# Redesigning a minibinder for RshA

The target is the anti-sigma factor RshA from Mycobacterium tuberculosis.

Target sequence: MSENCGPTDAHADHDDSHGGMGCAEVIAEVWTLLDGECTPETRERLRRHLEACPGCLRHYGLEERIKALIGTKCRGDRAPEGLRERLRLEIRRTTIIRGGP

Starting binder: SARVPERLFREFLREIGGDISPESIEILRSVFRRLQYLLRKIVEGRAVEKDYRRIAGVEEFAIEQLQKIFPDPAEARRNYGIMLRYAVEAALN

Co-folded model of the target and the binder:
Amino acid sequence: MSENCGPTDAHADHDDSHGGMGCAEVIAEVWTLLDGECTPETRERLRRHLEACPGCLRHYGLEERIKALIGTKCRGDRAPEGLRERLRLEIRRTTIIRGGP
Amino acid sequence: SARVPERLFREFLREIGGDISPESIEILRSVFRRLQYLLRKIVEGRAVEKDYRRIAGVEEFAIEQLQKIFPDPAEARRNYGIMLRYAVEAALN
């Protein structure tokens, strides 16, 4: 039995999937992975959704990025060199603009 | 107030232009709110190293989403810079 994740098949029991995640929920879980918390449960849920419903993510163009995020963030990568300085400069620039008339 | 971040997000959208699908707008709004949240930690002096790592991840994700709307990589990065400016302004309020 194939479970289709296309728009025409969404009228079936797709929304009633008790243990599954919808495409909107997949996007929300991306933030959890970007926070550097790589729980086995979150990774397994994302992996399962990507395998069961690739059409949703391909339609929104997120599949490759989410896979890369999962692989990269779970290694504990450090922030890029120079990021703090770039952000400090942007904050200073905006603060100066607001401090004017 | 929640009105300031939404107004600034809409101003960001107006500045970058383009025909942006409703789905892409919702993704970009989520990115904007996340970026504002993390930037507020920096503004308040409470950011730690992992917060900068999180911002780096949001930046990479945002640029990839913007490249789907603006295929020129230079334009996508420029529009991320615009988003960052509005998100900083929102974090300062």

None of these binders has been made or tested, so all structures and binding effects are predictions.

## Y52->D

With Y52->D, computed binding goes down sharply. Y52, on the binder's third helix, rests against the target's R84 and L87. Aspartate is short and charged, probably a poor substitute for a ring beside leucine. The variant cannot be placed reliably on the target, and the starting design remains the parent.

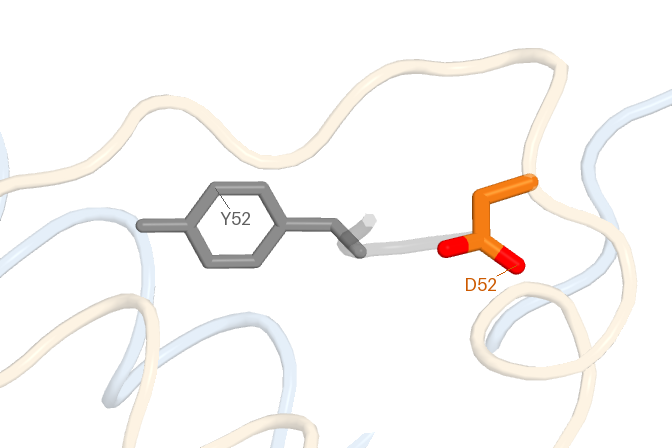
Y52->D, with the old binder overlaid on the new pose; close-ups show old side chains in gray, new ones in orange and any nearby target residues in blue. In every panel, a dashed line is a polar contact in that particular model; the text counts only contacts that most of the models share.

## R34->F

R34->F is expected to enhance affinity greatly. On binder helix 2, R34 touches the target's W31 and forms a salt bridge with D35. Phenylalanine gives up that bridge but contacts both W31 and I70, suggesting that a nonpolar ring suits this patch. The binder shifts, bringing its Y37 against the target's W31 and moving its S30 hydrogen bond from W31 to E63. This variant becomes the parent.

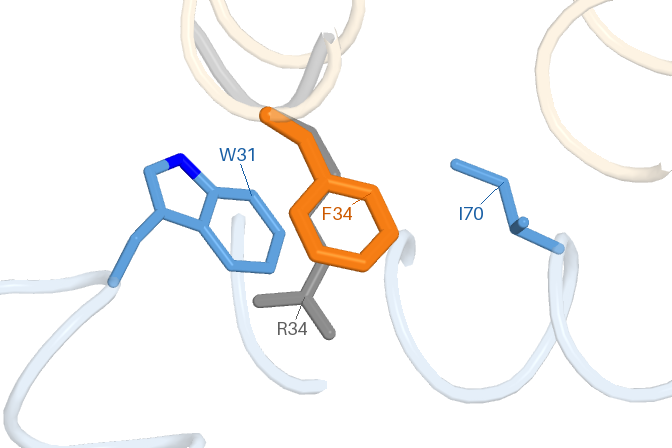
R34->F beside target residues W31 and I70, with the old binder overlaid on the new pose.

## V88->T

Predicted binding is essentially unchanged by V88->T. Threonine has nearly the shape of valine, and from binder helix 4 it meets the same target residues, E90, I91 and T94. The added hydroxyl appears to be tolerated without helping, so the parent keeps valine.

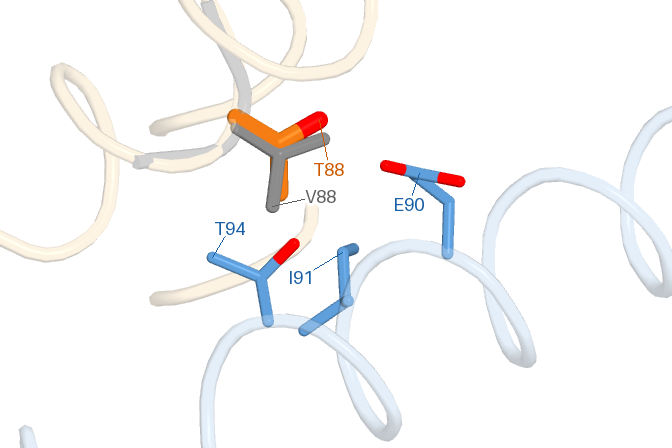
V88->T with the target's E90, I91 and T94.

## R10->M and L39->R

The predicted effect of R10->M with L39->R is negative. M10 only grazes the target's H11, while R39 makes fuller contact with the target's L87 and pairs with E90. Elsewhere, binder K41 loses its salt bridge to D35 and binder L84 leaves L87. Those losses may outweigh the new bridge, and neither replacement is kept.

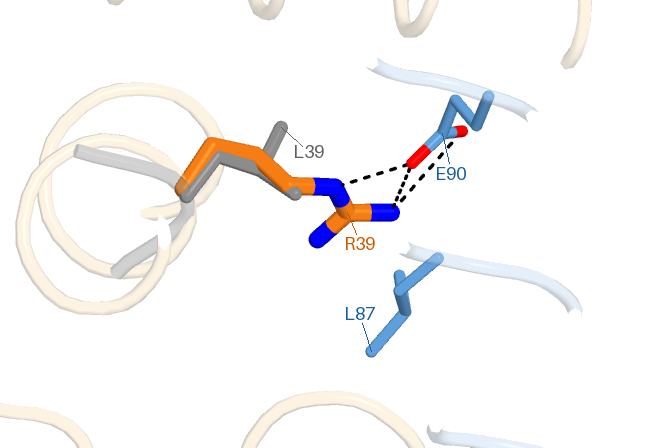
L39->R next to the target's L87 and E90.

## S30->A, D51->T and G57->A

Computed binding goes up slightly with S30->A, D51->T and G57->A. A30 gives up a hydrogen bond to the target's E63 but adds contact with I66. A57 settles against the target's I70, K73 and C74, which glycine hardly reached. Position 51 has no lasting contact before or after. The alanines plausibly fill small gaps, though no replacement is tested alone. All three carry forward.

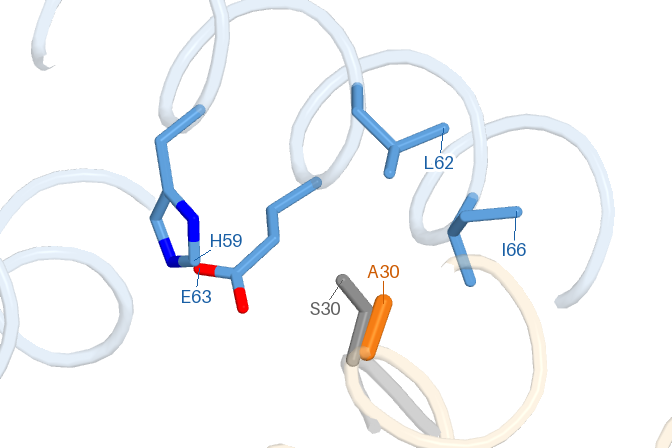
S30->A among target residues H59, L62, E63 and I66.

## A30->Y, F34->M and E59->W

Together, A30->Y, F34->M and E59->W are expected to reduce affinity greatly. Y30 gains a hydrogen bond to the target's H59, and M34 still reaches W31 and I70, though without a ring. W59 forfeits a salt bridge to the target's R86 and offers little packing in return. Binder Y37 also loses its hydrogen bonds to D35 and E37. Several losses could contribute, and the parent stays.

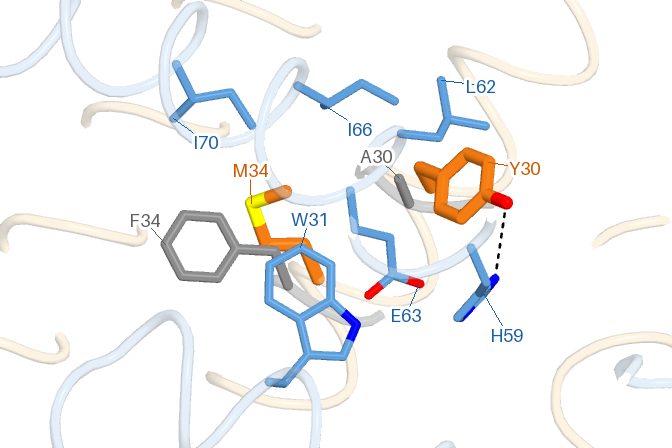
A30->Y and F34->M with target residues including W31, H59, E63 and I70.

## E49->M

E49->M leaves predicted binding about the same. The binder's glutamate forms a salt bridge with the target's R84 and a hydrogen bond to the A79 backbone. Methionine makes neither but lies against R78 and A79, which may compensate. The parent retains E49.

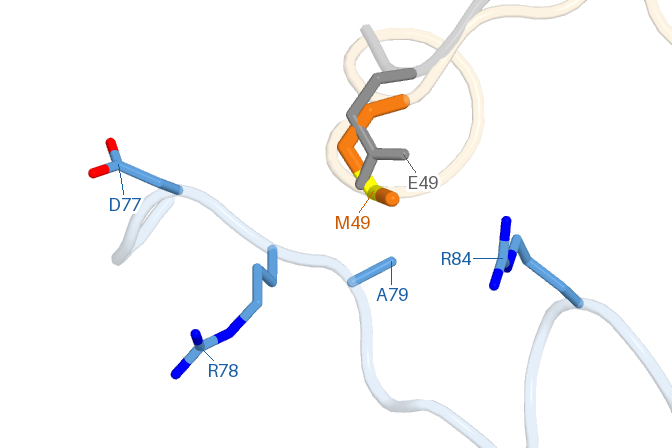
E49->M near the target's D77, R78, A79 and R84.

## P5->Q, T51->D and A57->G

Predicted binding is reduced by P5->Q, T51->D and A57->G. Position 5 has no stable contact in either form. D51 puts a negative charge near the target's D35, and G57 largely lets go of I70, K73 and C74. Repulsion and lost packing are both plausible costs, as is glycine's tendency to loosen a helix. The variant is dropped.

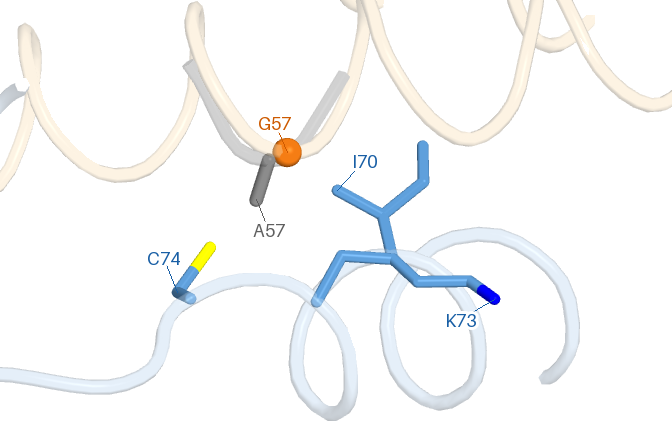
A57->G beside the target's I70, K73 and C74.

## V58->Y, V88->N and L92->Q

V58->Y, V88->N and L92->Q have a strongly negative predicted effect. In the parent, V58 touches the target's I70, V88 meets I91 and T94, and L92 also meets T94. The variant has no dependable pose, so crowding by tyrosine and the loss of nonpolar surface on helix 4 are only possible explanations. None is kept.

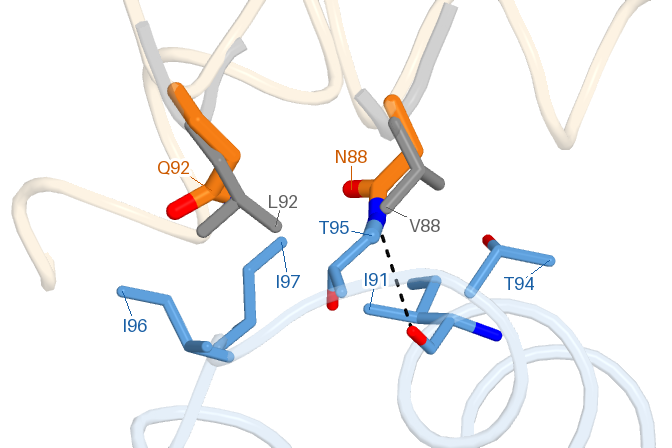
V88->N and L92->Q near the target's I91, T94 and T95, with the old binder overlaid on the new pose.

## E49->V, Y52->D and A56->M

Computed binding goes down steeply with E49->V, Y52->D and A56->M. The original residues cover the target's R78 to P80 loop and nearby R84 and L87, and no convincing pose emerges without them. Y52->D was very damaging alone and could account for this result, leaving the other two hard to judge. The parent stands.

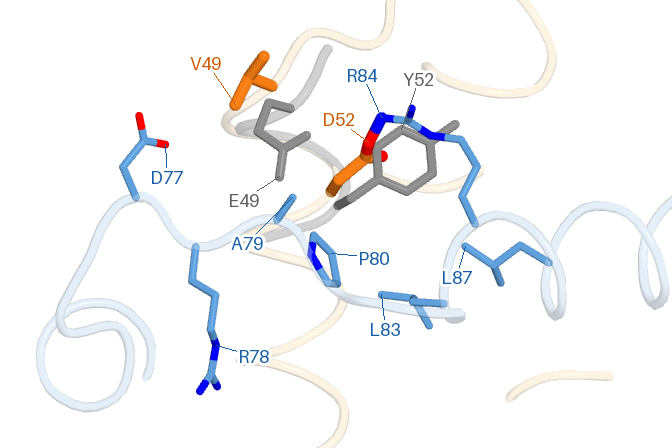
Y52->D and E49->V with target residues including R78, A79, R84 and L87.

## R10->N and F34->Y

Predicted binding is improved by R10->N with F34->Y. Position 10 makes no consistent target contact either way. Y34 keeps an aromatic ring against the target's W31 and I70 and, longer by a hydroxyl, also reaches K67. That contact is a plausible source of the gain, although the replacements are not tested separately. Both enter the parent.

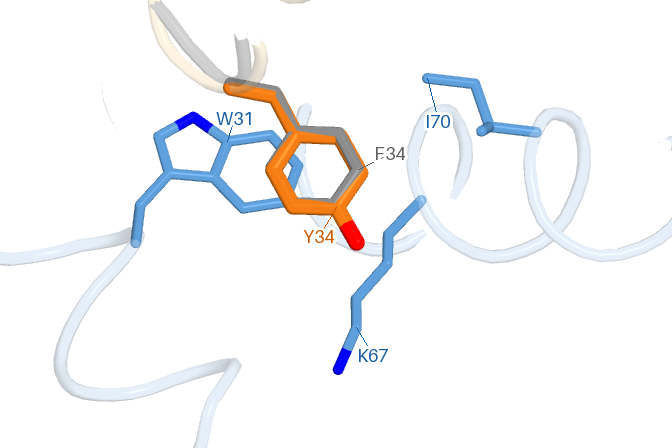
F34->Y with the target's W31, K67 and I70.

## A57->Y

A57->Y is expected to reduce affinity. Alanine touches the target's I70, K73 and C74, whereas the much larger tyrosine keeps only C74. Binder E60 and F61 also lose packing against K73 and I66, respectively. The site seems to have room for a methyl group but not a ring, so alanine stays.

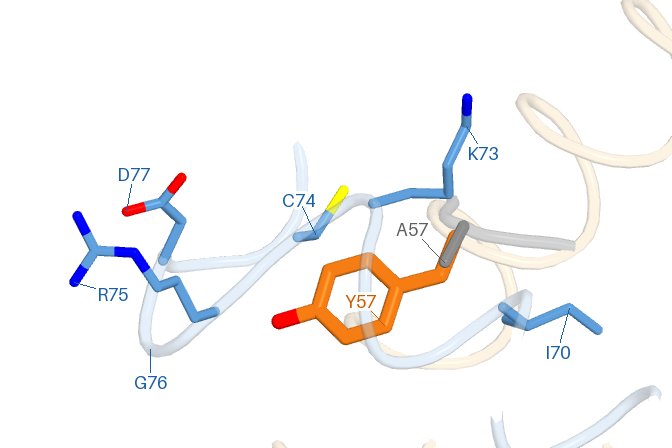
A57->Y beside target residues including I70, K73 and C74.

## Y34->T and L84->Q

For Y34->T with L84->Q, the predicted effect is strongly negative. T34 forms a hydrogen bond to the target's W31 but no longer reaches K67 or I70. Q84 exchanges packing on the target's L87 for a hydrogen bond to R86. The new polar contacts apparently cannot make up for the lost packing, and the pair is discarded.

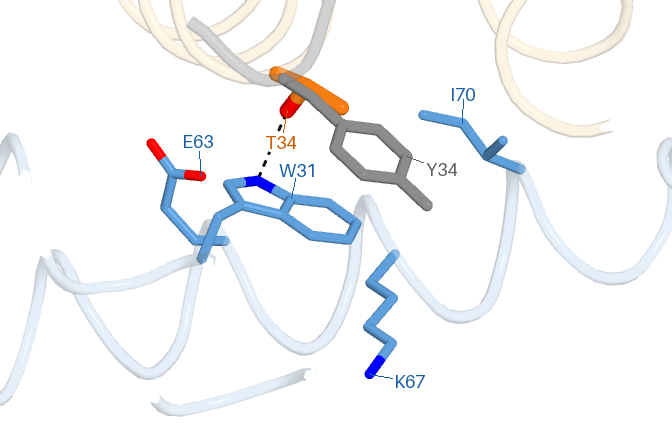
Y34->T with the target's W31, E63, K67 and I70.

## A30->S, Y34->R and A57->G

A30->S, Y34->R and A57->G restore three starting residues, and predicted binding is greatly reduced. The binder shifts, with R34 again pairing with the target's D35 and S30 bonding to W31. Neither R34 nor G57 holds the target's I70, and binder Y37 leaves W31 and T32. This resembles a return to the starting arrangement. The parent is retained.

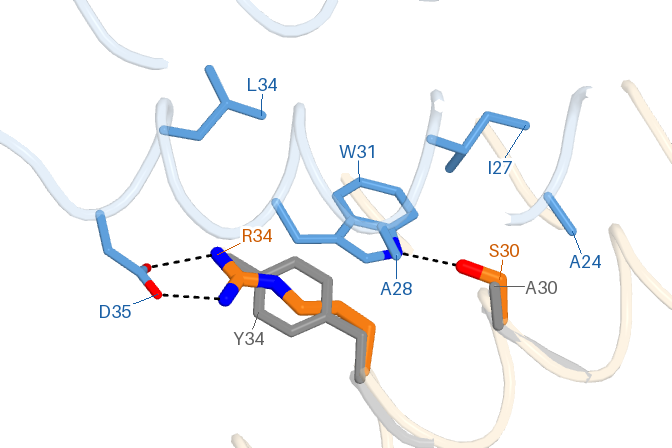
A30->S and Y34->R near the target's A24, W31 and D35, with the old binder overlaid on the new pose.

## R53->D and L92->Y

With R53->D and L92->Y, computed binding goes down. R53 lies along the target's D77, R78 and A79 and bonds to the D77 backbone, while the shorter aspartate makes only a hydrogen bond to the A79 backbone. Y92 gains a hydrogen bond to the target's T95 but loses R98. Either loss may matter, and neither replacement carries forward.

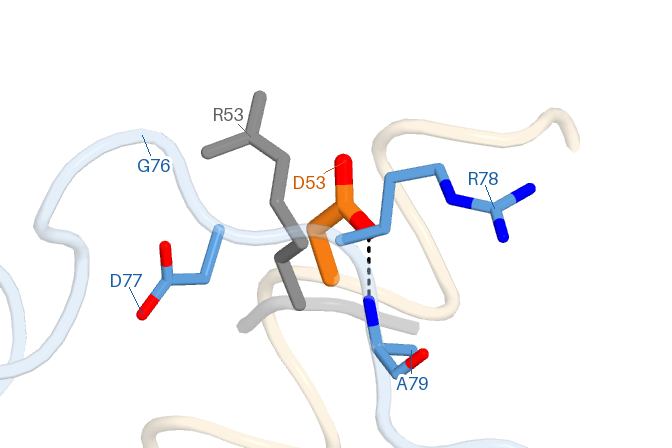
R53->D beside the target's G76, D77, R78 and A79.

## A30->K, R33->K and Y34->I

A large drop in affinity is expected from A30->K, R33->K and Y34->I. K30 still contacts the target's E63 and I66, and K33 preserves the salt bridge to E63. I34, however, only brushes the surface that tyrosine covered, and binder Y37 loses its packing on W31 and T32. Nonpolar character alone may not suffice at position 34. The variant is set aside.

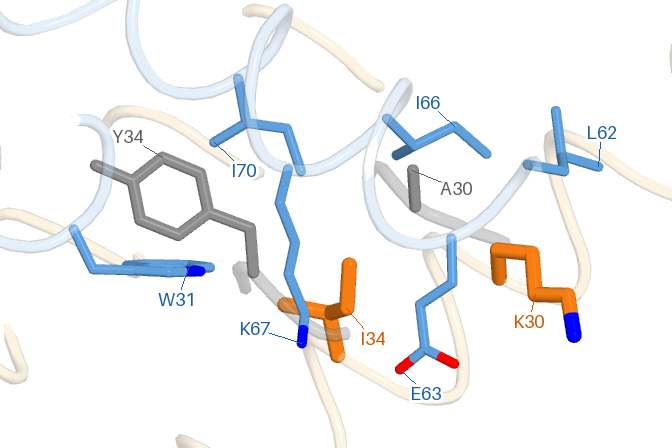
A30->K and Y34->I among target residues including W31, E63, I66 and I70.

## Y34->M and V58->L

Predicted binding is reduced with Y34->M and V58->L. M34 holds the target's W31 and I70 but misses K67, while L58 touches I70 as valine did. Binder I27 and A30 both lose contact with the target's I66, hinting at a poorer fit along helix 2. The parent stays as it is.

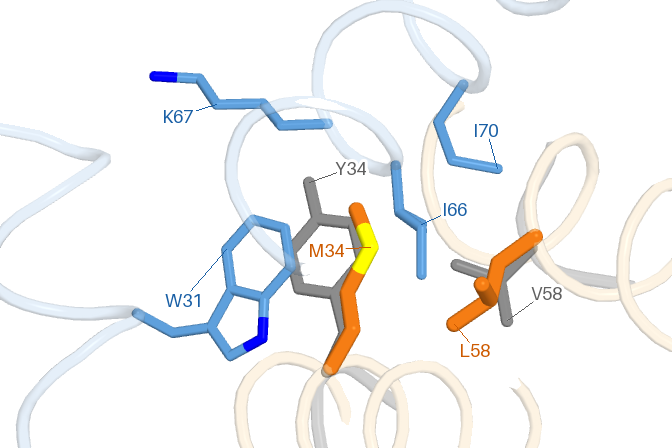
Y34->M and V58->L with the target's W31, I66, K67 and I70.

## E23->F, Y34->R and A74->E

Computed binding goes down markedly with E23->F, Y34->R and A74->E. F23 finds the target's C23, Y60 and L62, and binder E74 makes no stable contact. R34 pairs with the target's D35 but loses I70 and sits near the positive K73. As before, restoring this arginine comes with a shifted pose, which suggests that position 34 helps set how the binder docks. The variant is not kept.

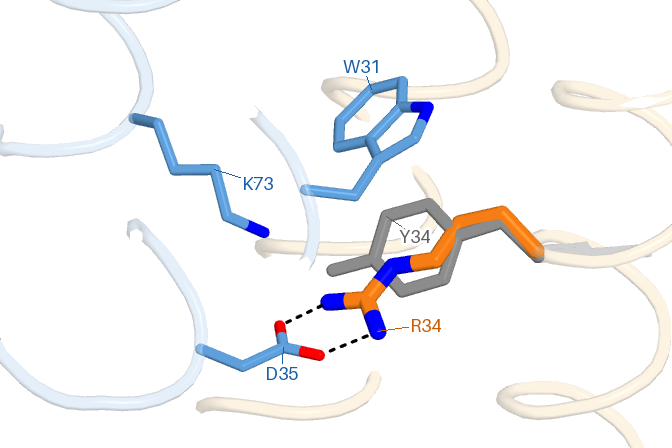
Y34->R near the target's W31, D35 and K73, with the old binder overlaid on the new pose.

## The final design

The best design is the variant that introduces R10->N and F34->Y. Relative to the start it carries R10->N, S30->A, R34->Y, D51->T and G57->A. Its predicted binding is greatly improved, and its interface is modelled with confidence.

Final binder: SARVPERLFNEFLREIGGDISPESIEILRAVFRYLQYLLRKIVEGRAVEKTYRRIAAVEEFAIEQLQKIFPDPAEARRNYGIMLRYAVEAALN

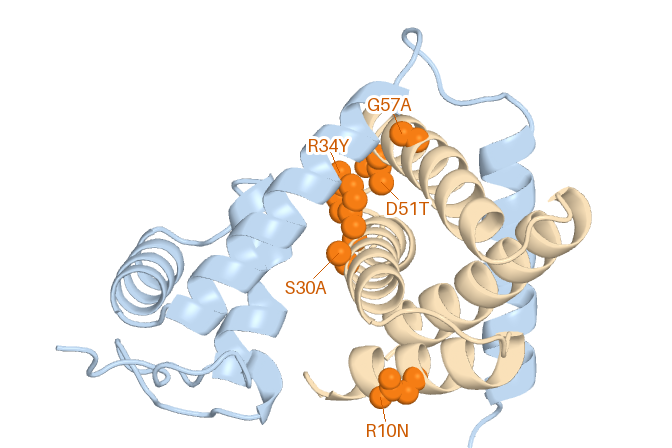
The final complex, with the target in pale blue, the binder in pale orange and side chains that differ from the start as orange spheres.

## What RshA wants from a binder

Above all, the predictions favor an aromatic ring at binder position 34, spanning the target's W31 and I70, with tyrosine also reaching K67. Nearby they favor alanine at 30 and 57, while binder Y37, V58 and F61 extend the packing around the same target residues.

A second patch centers on the target's L87 and I91. Here the predictions favor keeping binder Y52, accompanied by nonpolar I55, L84 and V88, although threonine is tolerated at 88. The long binder R53 follows the target's D77 to A79 loop. Salt bridges, such as binder K41 to D35 and binder E59 to R86, complete the interface, but the one made by E49 appears replaceable.

The predictions argue against arginine at 34, aspartate at 52 and a bulky ring at 57. Less directly, since these come in combinations, they disfavor other nonaromatic residues at 34, glycine at 57 and a negative charge near the target's D35. A new salt bridge or hydrogen bond seldom seems worth giving up close packing on this target.